The target is a DUF1659 domain-containing protein from Clostridium, and the sequence used here may represent a single domain of it. The binding site spans a helix, the loop that follows it, and neighboring strands and loop residues. The binder is an antibody Fv with a heavy chain (HC) and a light chain (LC).

Target sequence: MAVEAISLGRTLILGTQVGYDQKGKAIIKKQRFNKIKDNATDENLMSVGEAIGTLLAGELSEVQKEERHALIQG

Starting design: VH: EVQLVESGGGVVQPGRSLRLSCAASGFTFSSVNMHWVRQAPGKGLEWVAVIDSKGDNKYYADSVKGRFTISRDNSKSTLYLQMNNLRAEDTAVYYCARFGRLGPDDSGRPILGFQYWGQGTLVTVSS VL: QSVLTQPPSVSAAPGQKVTISCSGSSSNIGLIEVSWYQQLPGTAPKLLIYDDDERPSGIPDRFSGSKSGTSATLGITGLQTGDEADYYCGTIDVSKKEEVFGGGTKLTVL

The predicted pose of the binder on its target:
């Protein structure tokens, strides 16, 4: 019973604060970037997020890495 | 529909100052980071500066740090570049520019490239 | 000296194909999508390719982009005299936190 995880790819997710709702809670806009080089390190991804945030995304509040895998039975 | 119109270029002597303006229309100016990009005559493109949508964070190329100040007035939909202590190497056409797909109505993720440019305004720094 | 390296010029006959290279590093092309710009004489640059290989609306499919490692390539097929222009690659350099451009390539259609 051999189960393998097959990578479906990586996504960089940038969260920027764009305002507050009626209850004063921060509104976070999330942007997804999925053309990430497969061998990028976590340090690379953080630097990418900071550069994109500087040039494009406004006030950066978080940088996330999302990895997805399919589980298959061979 | 997106329009960017630069003004304020001219001929100035080295060491003097000049202020450029960029009038924006056709999009929600206050929701978009704005950039200046310049091009010396017969030369390539050089990024100069960016200001975020609120005007709180500003970043500059090393070649202009300490001499240029980017600013914006969101109530007038206008971007500015204050250029102090001008040098001959600052001679260029100055463009205001923005990345694509940045508005609240745009679907998909932002384009990491300058989709919108003004026509440019020429600054000549000459004795 | 530009951060991204392009040949200063290329030329080809009408109807032919040409490619324009853009060489960068692991701090820019190796991590961030590449854009290409066309600049016709006397005009502002125009976005031609974004996200390495996507075309904005209105750009014909004879313009194409690709990327491998730290290098990007713009391809133009079916060359027309109206394609004579300067072409620039651009991307974000992560270490500088700036937009960086190639030095430009002048395309001549003979």
């Amino acid at each position: 019973m051999a189960v393998e995880a097959i990578s479906l790819g990586r996504t960089l997710i940038l969260g920027t604060q764009v305002g507050y709702d009626q209850k004063g809670k921060a509104i976070i806009k999330k942007q997804r970037f999925n053309k990430i080089k497969d061998n990028a390190t976590d340090e690379n991804l953080m630097s990418v997020g900071e550069a994109i945030g500087t040039l494009l995304a406004g006030e950066l509040s978080e940088v996330q890495k999302e990895e997805r895998h399919a589980l298959i039975q061979g | 529909e997106v329009q960017l119109v630069e003004s304020g270029g001219g001929v100035v002597q080295p060491g003097r100052s000049l202020r450029l303006s960029c009038a924006a229309s056709g999009f929600t100016f206050s929701s978009v980071n704005m950039h200046w990009v310049r091009q010396a005559p017969g030369k390539g493109l050089e990024w100069v500066a960016v200001i975020d949508s609120k005007g709180d964070n500003k970043y500059y190329a090393d070649s202009v740090k300490g001499r240029f100040t980017i600013s914006r007035d969101n109530s007038k939909s206008t971007l500015y570049l204050q250029m102090n202590n001008l040098r001959a190497e600052d001679t260029a056409v100055y463009y205001c520019a923005r990345f694509g797909r940045l508005g609240p109505d745009d679907s998909g993720r932002p384009i990491l490239g300058f989709q919108y440019w003004g026509q440019g305004t020429l600054v000549t720094v000459s004795s | 000296q530009s951060v991204l390296t392009q040949p200063p010029s290329v030329s080809a006959a009408p109807g032919q194909k040409v490619t324009i290279s853009c060489s960068g590093s692991s701090s820019n092309i190796g991590l961030i999508e590449v854009s290409w710009y066309q600049q016709l004489p006397g005009t502002a640059p125009k976005l031609l390719i974004y996200d390495d290989d996507e075309r904005p609306s209105g750009i014909p499919d004879r313009f194409s982009g690709s990327k491998s490692g730290t290098s990007a390539t713009l391809g133009i097929t079916g060359l027309q005299t109206g394609d004579e222009a300067d072409y620039y690659c651009g991307t974000i350099d992560v270490s500088k936190k700036e937009e960086v451009f190639g030095g430009g390539t002048k395309l001549t259609v003979l």

Numbering runs sequentially along each chain rather than by an antibody scheme, and residues without an HC or LC label belong to the target. The helix presents nonpolar V48, A51, I52, L55 and L56 alongside acidic E50, then leads into A57, G58 and E59. A strand carries Q31, R32 and F33, followed by a loop bearing K35 and K37.

All structures and binding effects described here are computed predictions, not laboratory measurements. Each step edits the template, meaning the best design so far, and is judged against it.

The first step combines HC P110→S with LC D53→Y. The proline rests against Q31 and L56, and the aspartate forms a salt bridge with K35. The binder is now predicted to bind less readily. The variant cannot be placed on the target with confidence, so its contacts are unknown. Either a loosened loop or the lost charge pair could be responsible, and neither edit is kept.

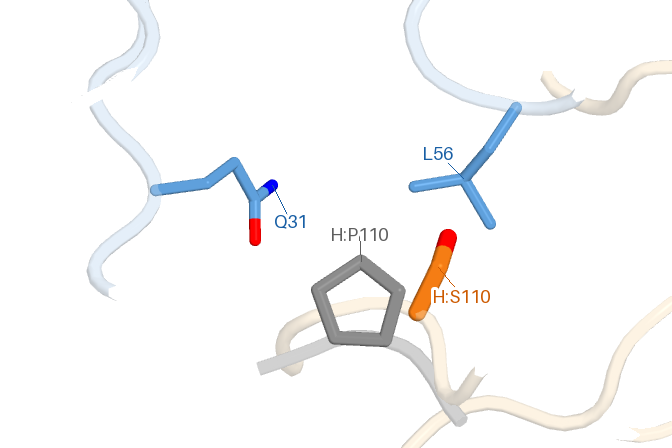
HC P110→S laid onto the template's pose beside Q31 and L56, with the old side chain gray, the new one orange and target residues blue. Each close-up shows one of several predicted models, with close polar atoms joined by dashes; the text goes by what most predictions agree on, which may be fewer bonds.

LC G30→D replaces a glycine that only grazes K37. The result is a predicted gain in affinity. The aspartate lies against K37 and forms a salt bridge with it, so the benefit probably comes from giving this lysine an acidic partner. The edit enters the template.

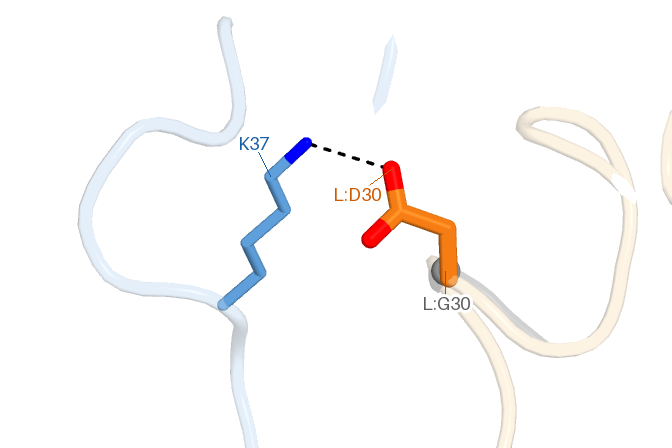
LC G30→D beside target K37.

LC V94→G removes a side chain that sits against S47, V48 and A51 on the helix. The computed effect on binding is unfavorable. Glycine makes a backbone hydrogen bond to S47, which apparently cannot repay the lost nonpolar packing. The valine stays.

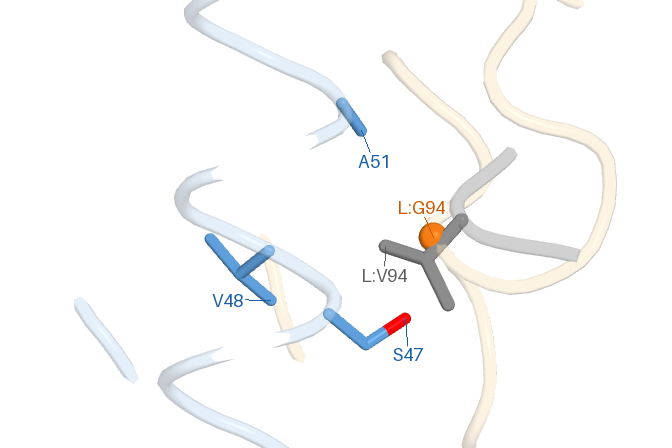
LC V94→G with target S47, V48 and A51.

The next step pairs LC I32→M with LC D51→S. The isoleucine touches V48 and I52, while the aspartate has a backbone hydrogen bond to K35. This binder is expected to engage the target more readily, and it becomes the template. Both positions keep their partners; elsewhere HC N33 reaches A57 and LC I92 leaves I52. Flexible methionine may fit the helix better, but the contacts do not show which edit helps.

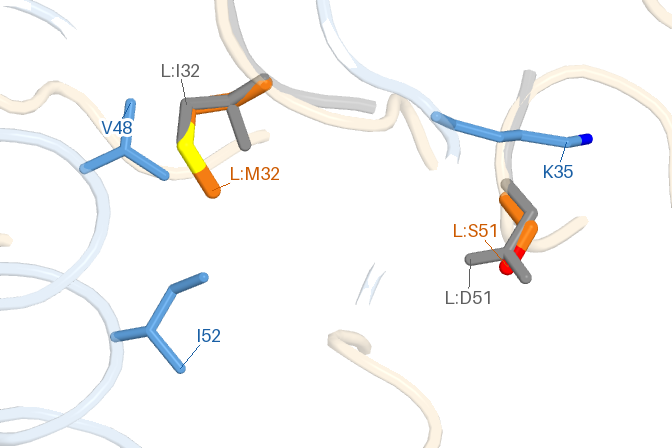
LC I32→M and LC D51→S with target K35, V48 and I52.

HC R109→P alters a residue of the third HC loop that leans on F33. Predicted affinity is about level, and the template is unchanged. Proline touches both R32 and F33, and HC V50, HC D52 and HC Y59 meet A57, while HC N33 loses A57 and HC L102 loses L56. These gains and losses may cancel.

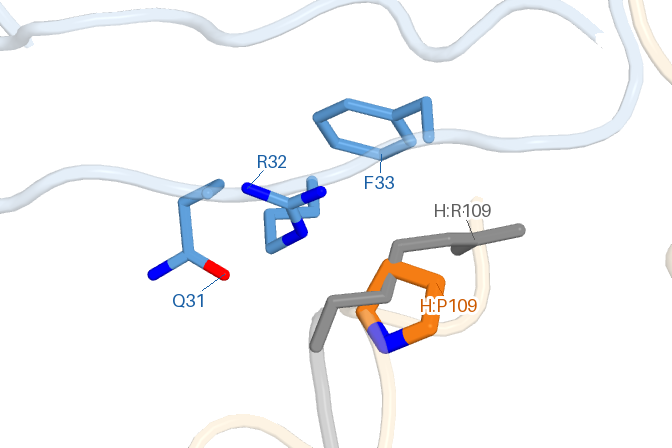
HC R109→P with target Q31, R32 and F33.

LC E99→Y puts an aromatic ring in place of a glutamate that scarcely reaches L55. The modelled effect is neutral, and the edit is set aside. LC I92 regains I52, but tyrosine itself only brushes L55, suggesting that this position is too peripheral to exploit the ring.

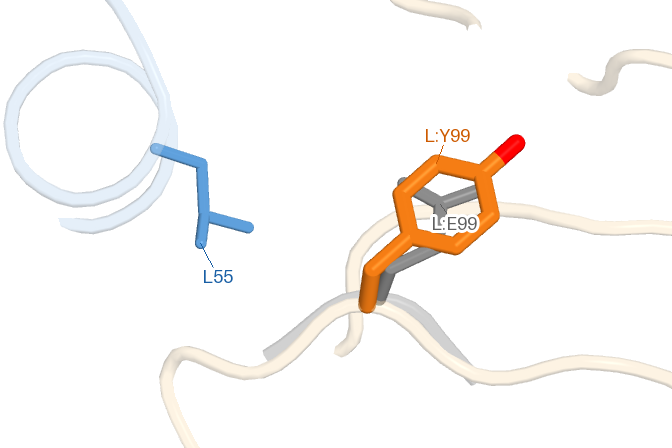
LC E99→Y near target L55.

HC R101→Y and HC L102→E change adjacent loop residues. The arginine has no steady target contact, and the leucine touches L56. The binder is now predicted to bind more readily, and both edits are carried forward. Neither new side chain holds a steady contact. However, HC V50 and HC D52 settle against A57 and HC K54 hydrogen bonds to the V18 backbone, while HC N33 gives up packing against L56 and A57, and HC R109 against F33. The benefit seems indirect, perhaps through loop shape or charge, and cannot be assigned to either edit.

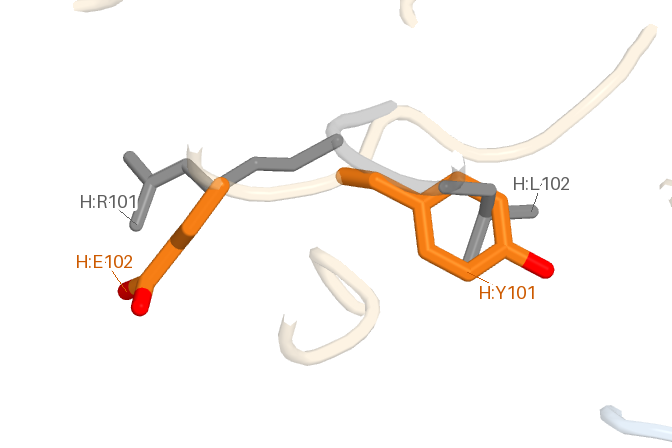
HC R101→Y and HC L102→E, with the old binder laid onto the new pose and no target residue close enough to draw.

LC S51→Q lengthens a residue that has a backbone hydrogen bond to K35. The variant shows roughly equal predicted affinity, so serine remains. The bond persists, as suits an interaction that depends little on the side chain. Elsewhere, added contacts with A57 and F33 accompany the loss of the HC H35 hydrogen bond to L55.

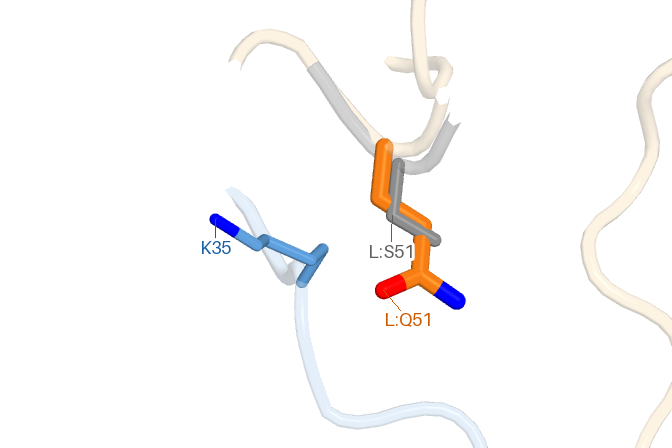
LC S51→Q beside target K35.

HC K54→Y comes with HC L112→S. The lysine bonds to the V18 backbone, and the leucine nestles against F33 and I52. The computed verdict is strongly unfavorable, and the pair is dropped. Tyrosine touches V18 and bonds to the backbones of V18 and G19, but serine has no steady contact, and three HC residues lose A57. Uncovering F33 and I52 is a plausible cause, though the tyrosine may contribute.

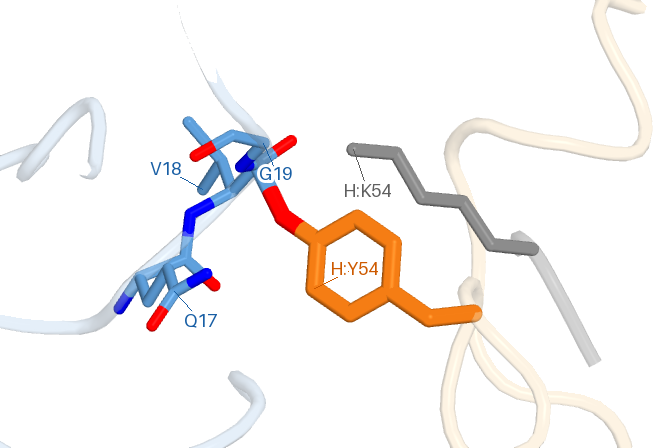
HC K54→Y with target Q17, V18 and G19.

HC D52→I and LC I92→F replace an aspartate lying against A57 and an isoleucine spanning A51, I52 and L55. The binder is expected to bind far less readily, so the template stands. The new HC isoleucine touches L55, while phenylalanine keeps A51 and L55 but loses I52. Despite new contacts elsewhere, HC H35 and HC W47 both part from L55, which suggests that the added bulk disturbs the pocket around it.

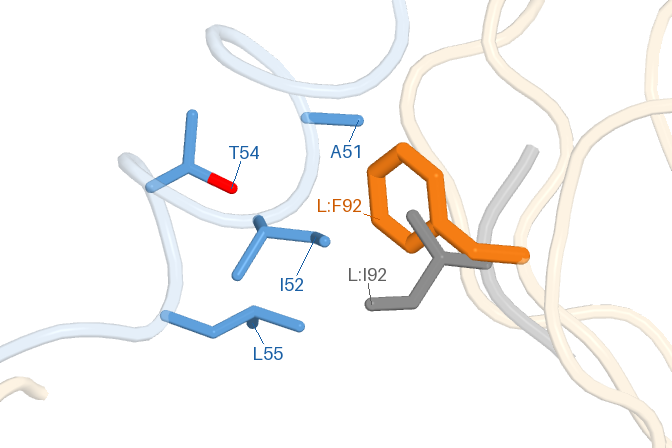
LC I92→F with target A51, I52, T54 and L55.

LC S51→R and LC V94→I enlarge the serine bonded to K35 and the valine covering S47, V48 and A51. The prediction is near parity in affinity, and neither edit is adopted. Arginine lies against K35 without the backbone bond, and isoleucine retains all three helix contacts. Set beside the glycine result, this suggests that LC position 94 needs a nonpolar side chain but gains little from extra size.

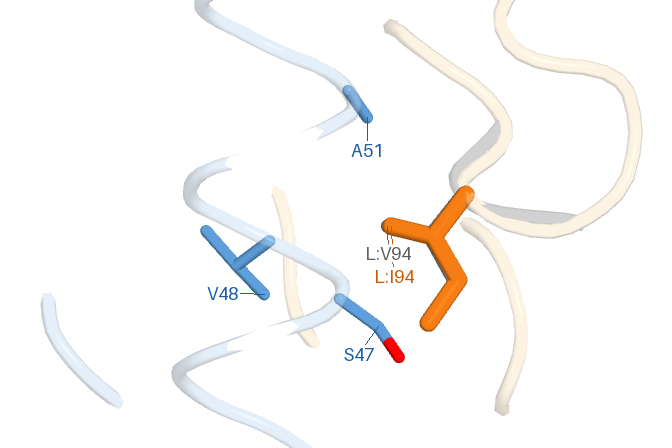
LC V94→I with target S47, V48 and A51.

The reversion LC S51→D is combined with LC K97→A. The serine bonds to K35, while the lysine forms a salt bridge with E50 and touches A51 and T54. The modelled effect is unfavorable, and both edits are discarded. Aspartate keeps the backbone bond, but alanine retains only T54. The missing salt bridge is a likely cost, although the reversion also undoes half of an earlier beneficial pair.

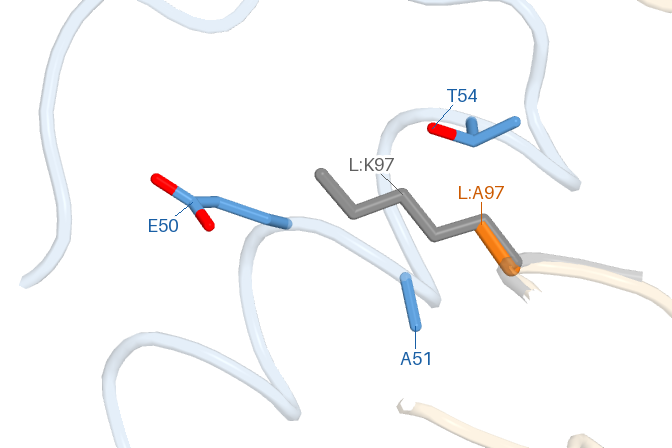
LC K97→A with target E50, A51 and T54.

HC K54→I and HC L112→Y revisit the lysine bonded to V18 and the leucine against F33 and I52. The binder is predicted to bind less readily, leaving the template in place. Isoleucine finds no steady partner. Tyrosine keeps the leucine's contacts and adds L56, yet HC H35 loses its bond to L55, HC F99 leaves L55, and HC P110 leaves F33. Crowding by the ring and loss of the V18 bond may both matter.

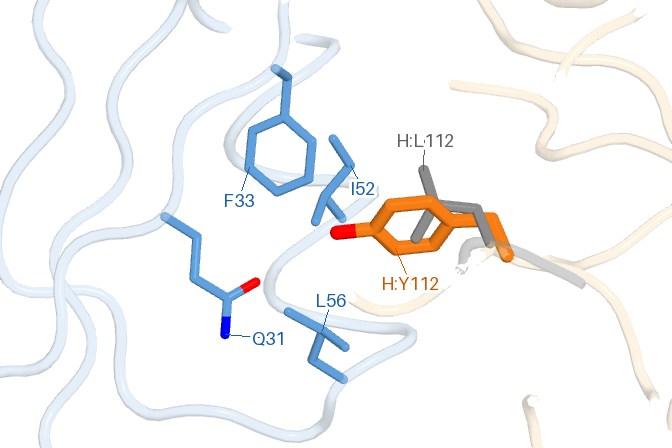
HC L112→Y with target Q31, F33, I52 and L56.

HC K54→F replaces that same lysine, and LC I92→L reshapes the side chain over A51, I52 and L55. Predicted affinity falls, and the variant is not retained. Leucine preserves all three contacts, whereas phenylalanine touches V18 but cannot donate a side-chain hydrogen bond. That missing bond may explain the loss, as may the altered branching against the helix.

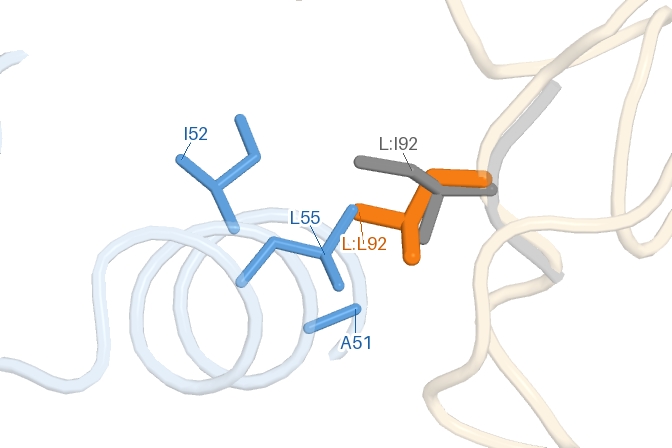
LC I92→L with target A51, I52 and L55.

HC R109→E accompanies LC D30→G. The arginine bonds to the R32 backbone, and the aspartate pairs with K37. The computed call is unfavorable, so both original residues stay. Glutamate still bonds to the R32 backbone and adds packing against Q31 and R32, while glycine forfeits the salt bridge. Since LC G30→D helped on its own, its reversal is the likelier cause.

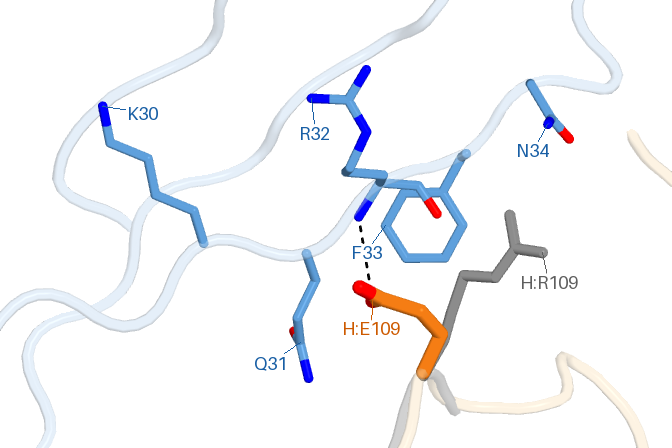
HC R109→E with the target segment from K30 to N34.

HC N57→R and HC R109→G change an asparagine that skims A57, G58 and E59 and the arginine bonded to R32. The binder is expected to bind much as before, and the template holds. The new arginine lies along all three loop residues and forms a salt bridge with E59, while glycine has no steady contact. The effects may offset each other, or both may be small.

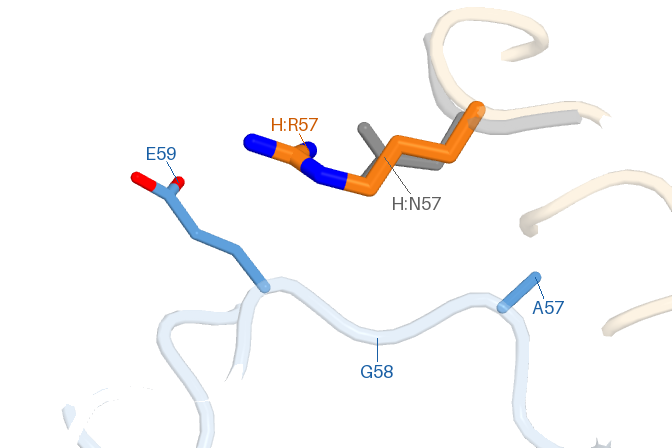
HC N57→R with target A57, G58 and E59.

HC D52→V and LC M32→W replace the aspartate against A57 and the methionine against V48 and I52. A large predicted loss of affinity follows, and the pair is rejected. Valine touches A57 and E59, and tryptophan adds L12 and F33 to the methionine's partners. However, the hydrogen bonds from HC H35 to L55 and HC K54 to V18 disappear, and LC V94 leaves A51. The large ring may shift the fit, though both variants with a branched nonpolar residue at HC position 52 fare badly.

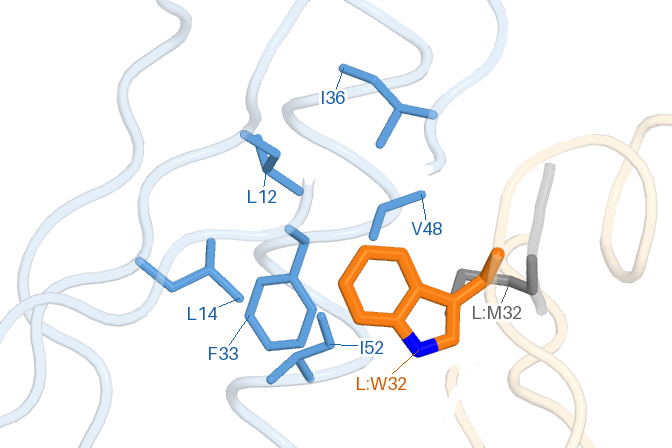
LC M32→W with target L12, L14, F33, I36, V48 and I52.

HC L112→E and LC L31→N make two leucines polar. The first covers F33 and I52, and the second touches K37, N44 and V48. The modelled effect is unfavorable, and neither edit is kept. The binder adopts a different pose, with glutamate against L56 and A57 and bonded to the A57 backbone, and asparagine against F33. Polar groups probably suit the original nonpolar surface poorly.

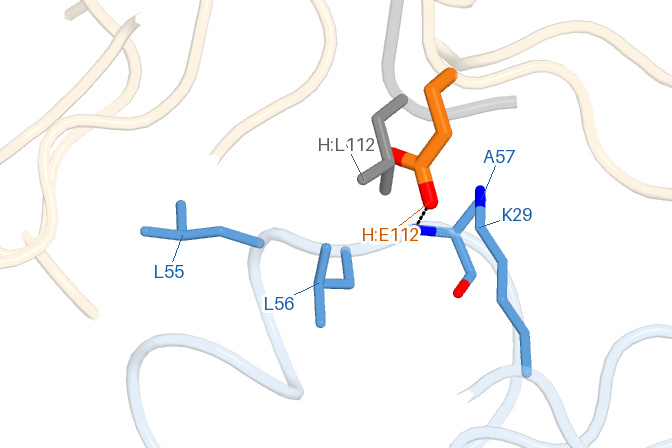
HC L112→E with target K29, L55, L56 and A57, the old binder laid onto the new pose.

The best design overall carries LC G30→D, LC I32→M, LC D51→S, HC R101→Y and HC L102→E. It is predicted to bind far better than the starting design, with moderate confidence in the modelled interface.

Final design: VH: EVQLVESGGGVVQPGRSLRLSCAASGFTFSSVNMHWVRQAPGKGLEWVAVIDSKGDNKYYADSVKGRFTISRDNSKSTLYLQMNNLRAEDTAVYYCARFGYEGPDDSGRPILGFQYWGQGTLVTVSS VL: QSVLTQPPSVSAAPGQKVTISCSGSSSNIDLMEVSWYQQLPGTAPKLLIYSDDERPSGIPDRFSGSKSGTSATLGITGLQTGDEADYYCGTIDVSKKEEVFGGGTKLTVL

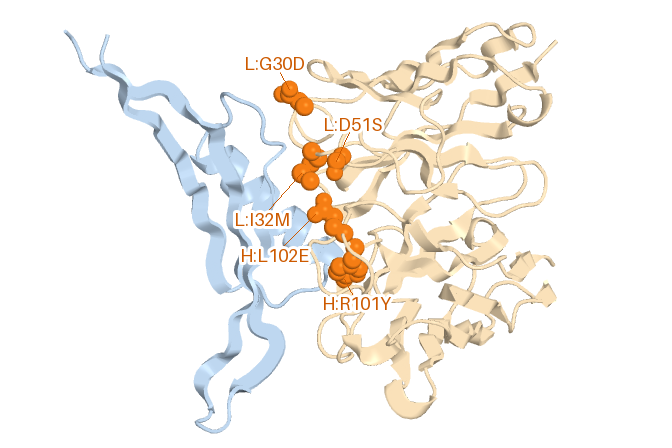
The whole final complex, with the target pale blue, the binder pale orange and side chains that differ from the start as orange spheres.

The predictions favor a binder that covers the helix and F33 with medium-sized nonpolar side chains: LC L31, LC M32, LC I92, valine or isoleucine at LC position 94, and HC L112. HC H35, HC W47 and HC F99 surround L55, while HC V50, HC D52 and HC Y59 meet A57. Around this core, the favored residues complement the target's charges, with LC D30 facing K37, LC D53 facing K35 and LC K97 facing E50, although only the first pairing is tested alone. Lysine is preferred at HC position 54, where it bonds to the V18 backbone, and HC Y101 with HC E102 appears to help indirectly. LC positions 51 and 99 and HC position 109 are comparatively tolerant.

The predictions disfavor stripping core side chains, making them polar, enlarging them into aromatic rings, removing the flanking salt bridges, or placing a branched nonpolar residue at HC position 52. Most of these cautions rest on paired edits. Across the site, a new contact appears worth little if it displaces the packing and hydrogen bonds already in place.